# A nanobody against a Gynuella sunshinyii sulfate permease

The binder covered a mostly helical surface of a sulfate permease-related transporter (MFS superfamily) from Gynuella sunshinyii. That surface mixes polar side chains with a hydrophobic stretch rich in leucine and valine. The target sequence may represent just one domain.

Target: MGNTFNVPCPEMMGINNVDEIKNLLTEAIDSHSDIALQLASVNKIDTTAVQLLIALKQKLESQNNRLILSEPSEQVLKVVKLLGVNTLLGLVD

Starting nanobody: EVQLVESGGGLVQTGGSLRLSCTASGSISSFNLMGWYRQVPGTQYELVAGIISSGITAYEDSVKGRFTISRDNAKNTLYLQMNSLKPEDTGMYYCAGIGSDPDDRSWGQGTQVTVSS

Structure prediction before any mutation:
Amino acid sequence: MGNTFNVPCPEMMGINNVDEIKNLLTEAIDSHSDIALQLASVNKIDTTAVQLLIALKQKLESQNNRLILSEPSEQVLKVVKLLGVNTLLGLVD
Amino acid sequence: EVQLVESGGGLVQTGGSLRLSCTASGSISSFNLMGWYRQVPGTQYELVAGIISSGITAYEDSVKGRFTISRDNAKNTLYLQMNSLKPEDTGMYYCAGIGSDPDDRSWGQGTQVTVSS
């Protein structure tokens, strides 16, 4: 109820470490709380990772919880803006 | 390169409905993200309704409950059912598919949706 589960994200988020990302997100989903992804250290992200974030957002909404993208790096902002999903993921341009 | 062709746009009154179709020249099952985009004023295109490779769908808040995205992989076709249309839904709607590389994008030419008050 005011609790937020924080997920420190790795420097690379994409096809080369998708299983690591899925494991982190599964633990977060099991907390049944709002999720804050800590994105300051992310220096590479691809569409594979972004589709997982979209899936996470949809799952959290089904739990009546929020996805928070915290301190997104320049690279994260660039990729989500390029894909046009910044508003969908809760980032205002 | 997969070519995408949109159809189904037009002029409709507030409260009306339209169904957009997007037909691909090749398989759509390989896209990591596919969806319908419209241009946000003063910025870039925004995903209005999307479907990811697993089949999970996502919508902008302003269209939730009114728009429904679906796909038919056998026909290489993506659909957008647009109900309860409002004047603010007016715009050029583009079908797009994106591979794992965010720069690997296929776009259609767009179809105009105009909602009169």

Residues are numbered sequentially along each chain, not by an antibody scheme. All structures were computed, so every effect on binding is a prediction rather than a measurement. Each trial mutated the incumbent, the best design up to that point.

## Trial 1: A58V

For binding the target, A58V presumably left the binder on par with the incumbent. In CDR2, Ala58 had rested against target Gln58 and Leu88. Valine kept Leu88 and exchanged Gln58 for Ile54, a more hydrophobic partner, without evident benefit.

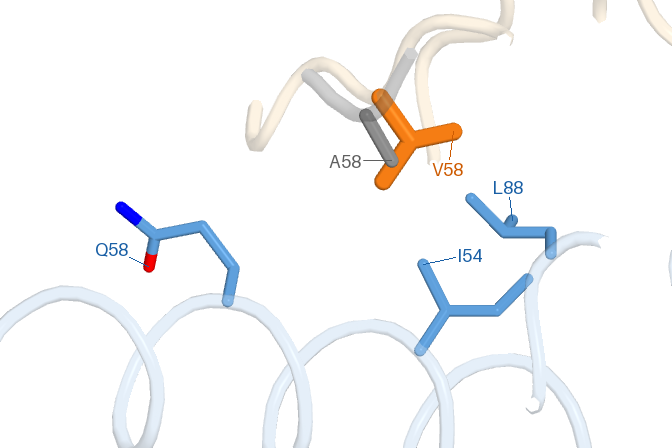
A58V beside target Ile54, Gln58 and Leu88, with the old side chain gray, the new one orange and target residues blue. The close-ups each come from a single predicted structure, whose polar contacts are dashed; the text follows the consensus of the predictions, so the two can differ.

## Trial 2: N32T+I52L+S100Y

I'd call N32T+I52L+S100Y neutral for predicted binding. In CDR1, Thr32 lost asparagine's hydrogen bond to target Thr48 but touched Gln51. In CDR2, Leu52 kept target Gln51 while losing Ile54 and Ala55. In CDR3, Tyr100 reached target Ile15 and preserved the backbone bonding to Thr47. Gains and losses may have cancelled.

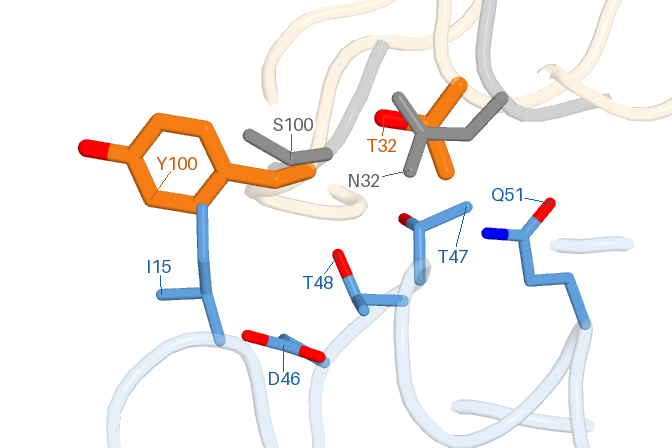
S100Y and N32T with target Ile15, Asp46, Thr47, Thr48 and Gln51.

## Trial 3: I52V+G99D+S100R

With I52V+G99D+S100R, the complex was expected to be about as stable as before. The binder's shorter Val52 lost target Ala55, and Asp99 gave up glycine's backbone hydrogen bond to target Thr47. Arg100 lay against target Ile15 and Asp46 and still held Thr47 through its backbone, which may explain why such different side chains fitted there.

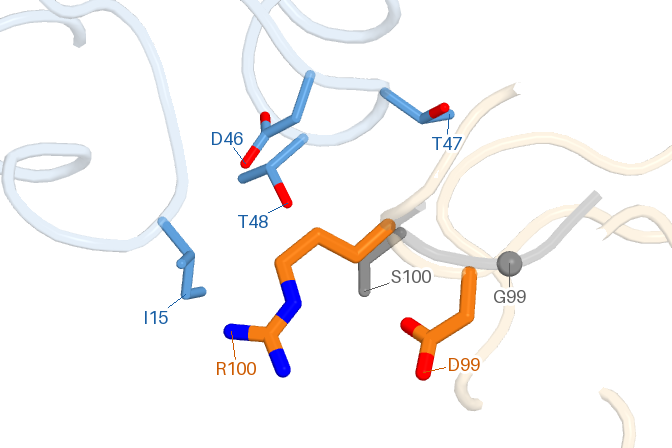
S100R and G99D with target Ile15, Asp46, Thr47 and Thr48.

## Trial 4: A58V+G99H

Compared with the incumbent, A58V+G99H was predicted to enhance affinity, and both mutations were carried forward. Val58 again met target Ile54 and Leu88, while His99 kept the backbone hydrogen bond to target Thr47. Binder Lys64 lost its salt bridge to target Glu61. Since A58V alone had been neutral, histidine probably mattered, alone or with valine, although the contacts did not show how.

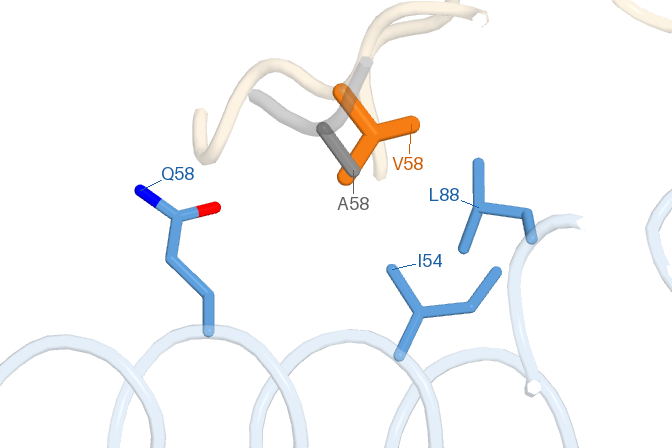
A58V with target Ile54, Gln58 and Leu88.

## Trial 5: D101L

D101L fell far short of the incumbent in predicted binding. Asp101 in CDR3 had only grazed target Thr47, yet the leucine variant could not be placed reliably on the target. So faint a contact did not explain the result. Aspartate may have supported the loop's shape or suited an exposed position.

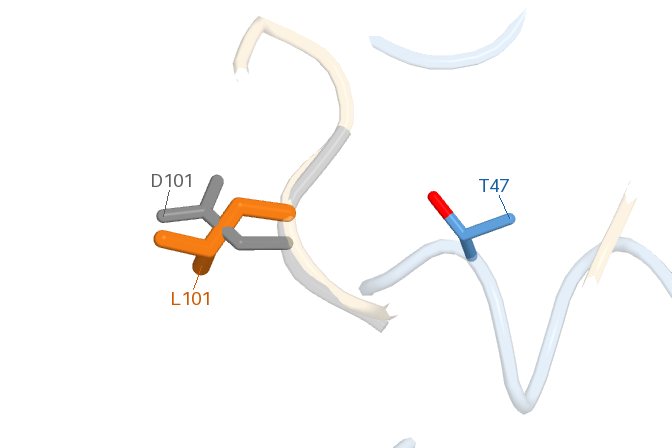
D101L with target Thr47.

## Trial 6: I52T

Predicted affinity dropped sharply with I52T. The binder's Ile52 had nestled against Gln51, Ile54 and Ala55 on a target helix, and with threonine no trustworthy complex emerged. Similarly shaped valine had been tolerated alongside other mutations, so the likely problem was a hydroxyl on a largely hydrophobic patch.

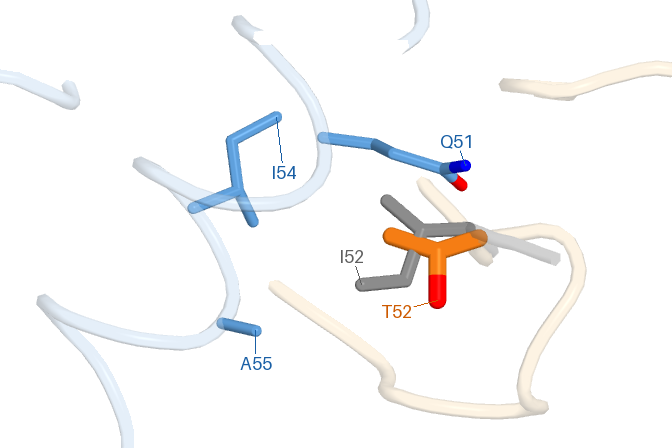
I52T with target Gln51, Ile54 and Ala55.

## Trial 7: D101F+R105Q

As a binder, the D101F+R105Q variant was presumably far inferior to the incumbent. Its placement was too uncertain to read new contacts. In CDR3, Arg105 had hydrogen-bonded to the backbone of target Leu82, which shorter glutamine might not reach. However, another hydrophobic replacement for binder Asp101 could have been enough by itself.

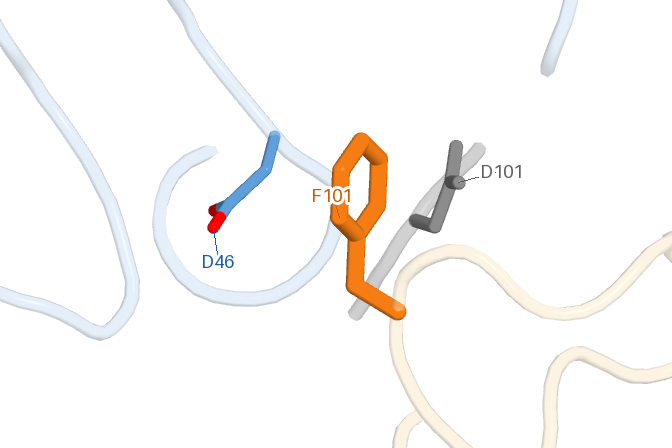
D101F near target Asp46, with the variant overlaid on the earlier design's pose.

## Trial 8: I98F

I'd call I98F a predicted winner for binding, and it joined the incumbent. In CDR3, Ile98 had touched target Thr47 and Leu83, whereas phenylalanine touched only Leu83. Binder Pro102 gained contact with target Leu82, while Arg105 lost its hydrogen bond there. The broad ring plausibly fitted this leucine-rich surface better.

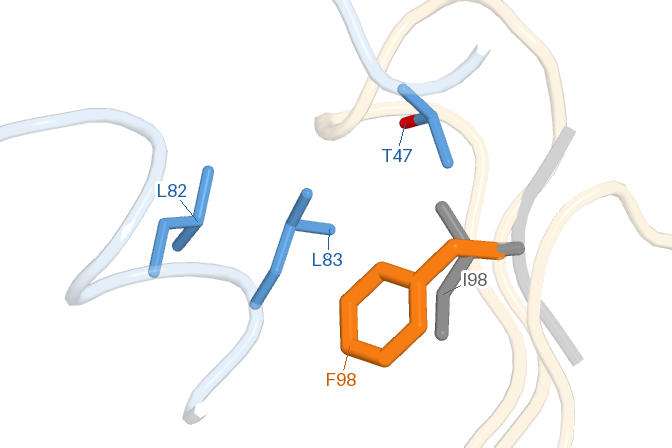
I98F with target Thr47, Leu82 and Leu83.

## Trial 9: N32T+I52L+S53Q

With N32T+I52L+S53Q, the modelled complex became more stable, and all three mutations were kept. Thr32 sat against target Thr47 and Thr48, giving up asparagine's hydrogen bond and its contact with Gln51. Leu52 covered target Ile54 and Ala55 but released Gln51, to which binder Gln53 hydrogen-bonded as serine had.

This arguably matched nonpolar and polar partners more cleanly. The first two mutations had been neutral alongside S100Y, but in a different background, so Gln53 could not take sole credit.

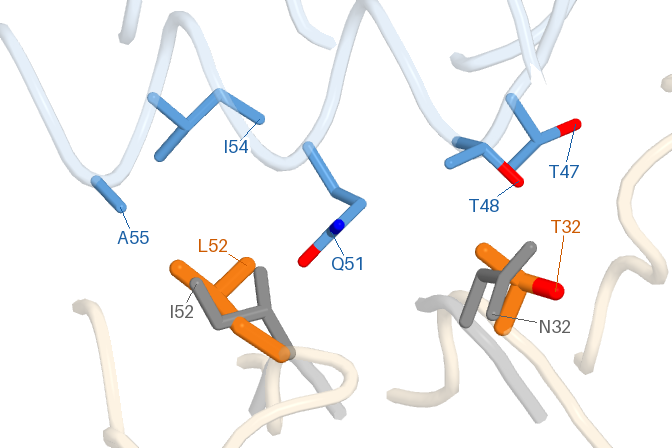
N32T and I52L with target Thr47, Thr48, Gln51, Ile54 and Ala55.

## Trial 10: L52T

Against the incumbent, L52T was predicted to reduce affinity greatly. Threonine abandoned target Ile54 and Ala55 for Gln51, and binder Gln53 lost its backbone hydrogen bond to that residue. New hydrogen bonds from binder Ser100 to target Asp46 and Thr48 did not compensate. Again, position 52 appeared to need a hydrophobic side chain.

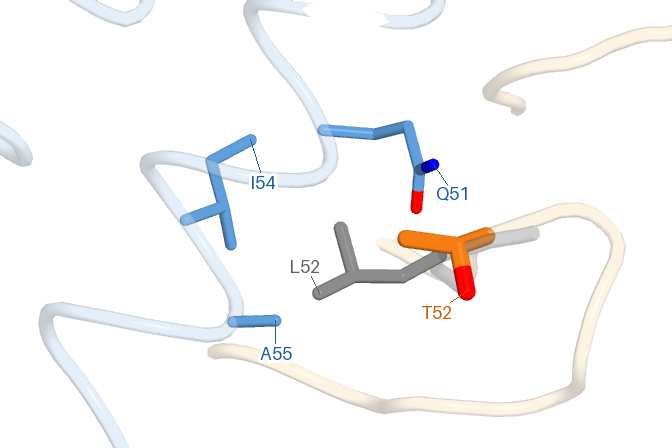
L52T with target Gln51, Ile54 and Ala55.

## Trial 11: Y59S+F98L

Y59S+F98L stood far below the incumbent in computed binding. In CDR2, position 59 only brushed target Leu88 with either side chain. Leu98 still touched target Leu83, but binder Tyr37 and Pro102 lost their packing against Leu83 and Leu82, respectively. Removing the ring at 98 may have loosened this cluster, though the loss of Tyr59 could also have contributed.

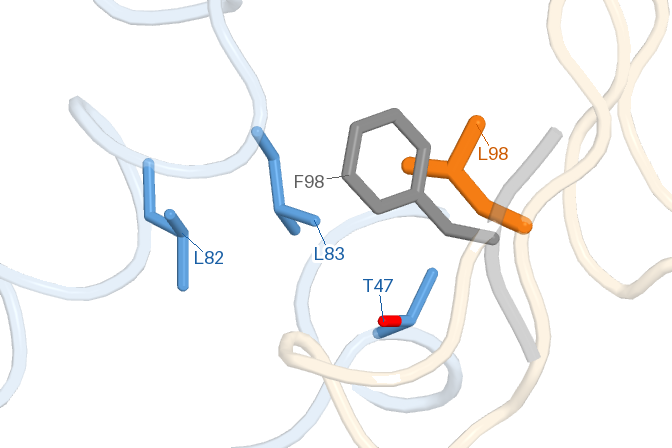
F98L with target Thr47, Leu82 and Leu83.

## Trial 12: D101V+P102K

D101V+P102K sent predicted affinity steeply down, leaving no dependable binding arrangement. The binder's Pro102 had fitted among target Asp46, Val79, Leu82 and Leu83. Flexible, charged lysine seemed ill suited to that mostly hydrophobic site, but binder Asp101 was replaced too, so the effects could not be separated.

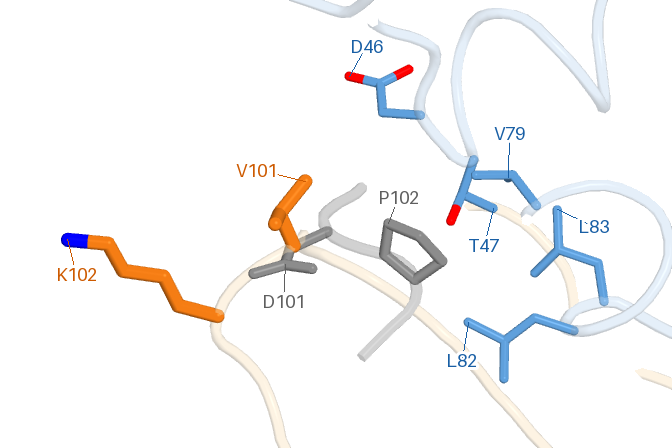
P102K and D101V with target Asp46, Thr47, Val79, Leu82 and Leu83, the variant overlaid on the earlier design's pose.

## Trial 13: S54F+F98Y+P102R

For binding, S54F+F98Y+P102R presumably made the design far inferior to the incumbent. Ser54 in CDR2 had skimmed target Gln51, and Phe54 found no consistent partner. Tyr98 reached target Thr47 and Leu82 as well as Leu83, but Arg102 held none of proline's contacts. Vacating the proline site was a plausible, though unisolated, cause.

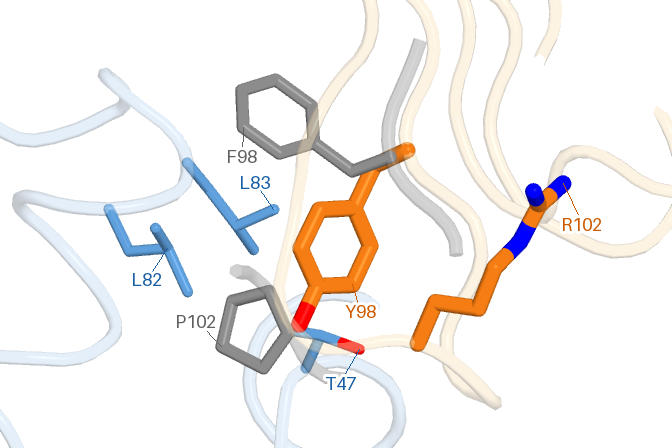
P102R and F98Y with target Thr47, Leu82 and Leu83, the old binder overlaid on the new pose.

## Trial 14: F98I

I'd call F98I a predicted loser for binding. Isoleucine kept target Leu83 and regained Thr47, and binder Arg105 recovered its hydrogen bond to the target's Leu82 backbone. Even so, this reversal supported phenylalanine, suggesting that fit against the leucines mattered more than those restored contacts.

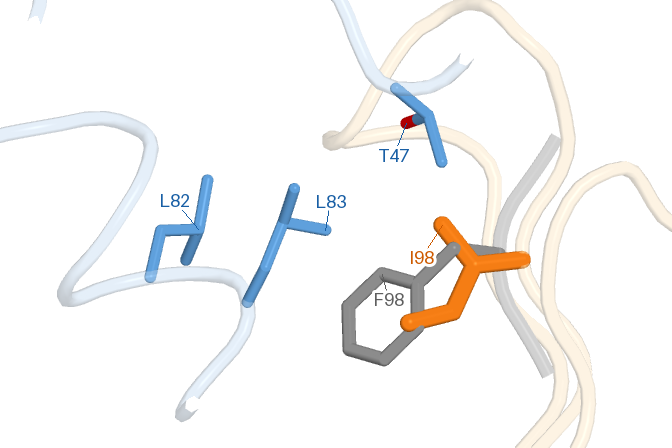
F98I with target Thr47, Leu82 and Leu83.

## Trial 15: T32I+L52T+Q53G

With T32I+L52T+Q53G, the complex was expected to be much less stable. Ile32 exchanged target Thr48 for Gln51, Thr52 left target Ile54 and Ala55, and Gly53 lost the hydrogen bonding to target Gln51. L52T alone had already been very damaging, so little could be concluded about its companions.

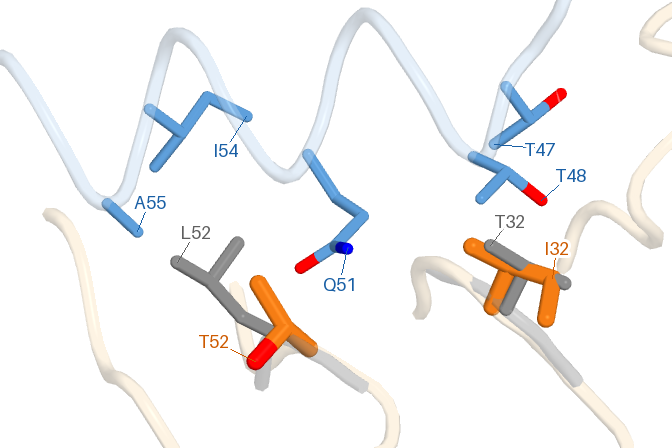
T32I and L52T with target Thr47, Thr48, Gln51, Ile54 and Ala55.

## Trial 16: L52Y

Relative to the incumbent, L52Y was predicted to weaken affinity severely. Tyrosine touched target Gln51 and Ile54 but lost Ala55. Binder Gln53 stopped hydrogen-bonding to target Gln51, although Ser54 began to. The bulky, hydroxyl-bearing ring probably disturbed how CDR2 sat on the helix.

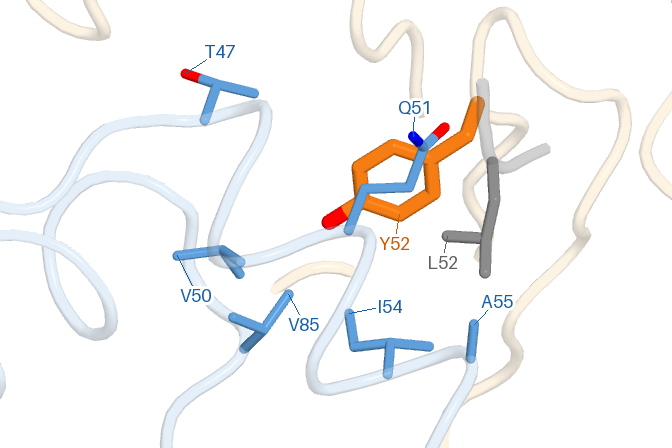
L52Y with target Thr47, Val50, Gln51, Ile54, Ala55 and Val85.

## What the predictions favor for this target

The best design came from trial 9 and carried N32T+I52L+S53Q+A58V+I98F+G99H. Its interface was modelled with confidence, and its predicted binding was far better than the starting design's.

Final nanobody: EVQLVESGGGLVQTGGSLRLSCTASGSISSFTLMGWYRQVPGTQYELVAGILQSGITVYEDSVKGRFTISRDNAKNTLYLQMNSLKPEDTGMYYCAGFHSDPDDRSWGQGTQVTVSS

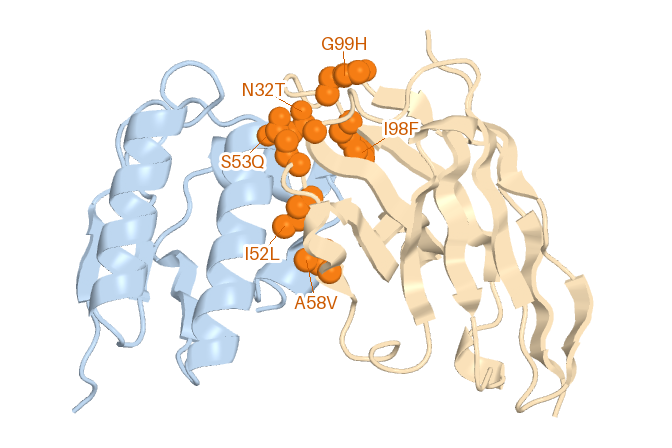
The final complex, with the target pale blue, the binder pale orange and side chains that differ from the start as orange spheres.

The predictions favored hydrophobic cover on two patches. Target Ile54 and Ala55 suited an aliphatic residue such as leucine at binder position 52, with binder Val58 spanning Ile54 and Leu88. Target Leu83 suited phenylalanine at 98, alongside binder Pro102, which also covered Val79 and Leu82.

Polar contacts framed these patches. Binder Gln53 hydrogen-bonded to target Gln51, and the backbone at His99 and Ser100 held target Thr47, with binder Thr32 resting beside it. Position 100 appeared tolerant of larger side chains. In the framework, binder Tyr37 and Leu47 bonded to the target backbone at Leu83 and Gly84.

The predictions argued against threonine or tyrosine at binder position 52, isoleucine in place of Phe98, and hydrophobic replacements for Asp101, despite its slight contact. Long, charged replacements for Pro102 also looked unfavorable, though they were tested only alongside other mutations.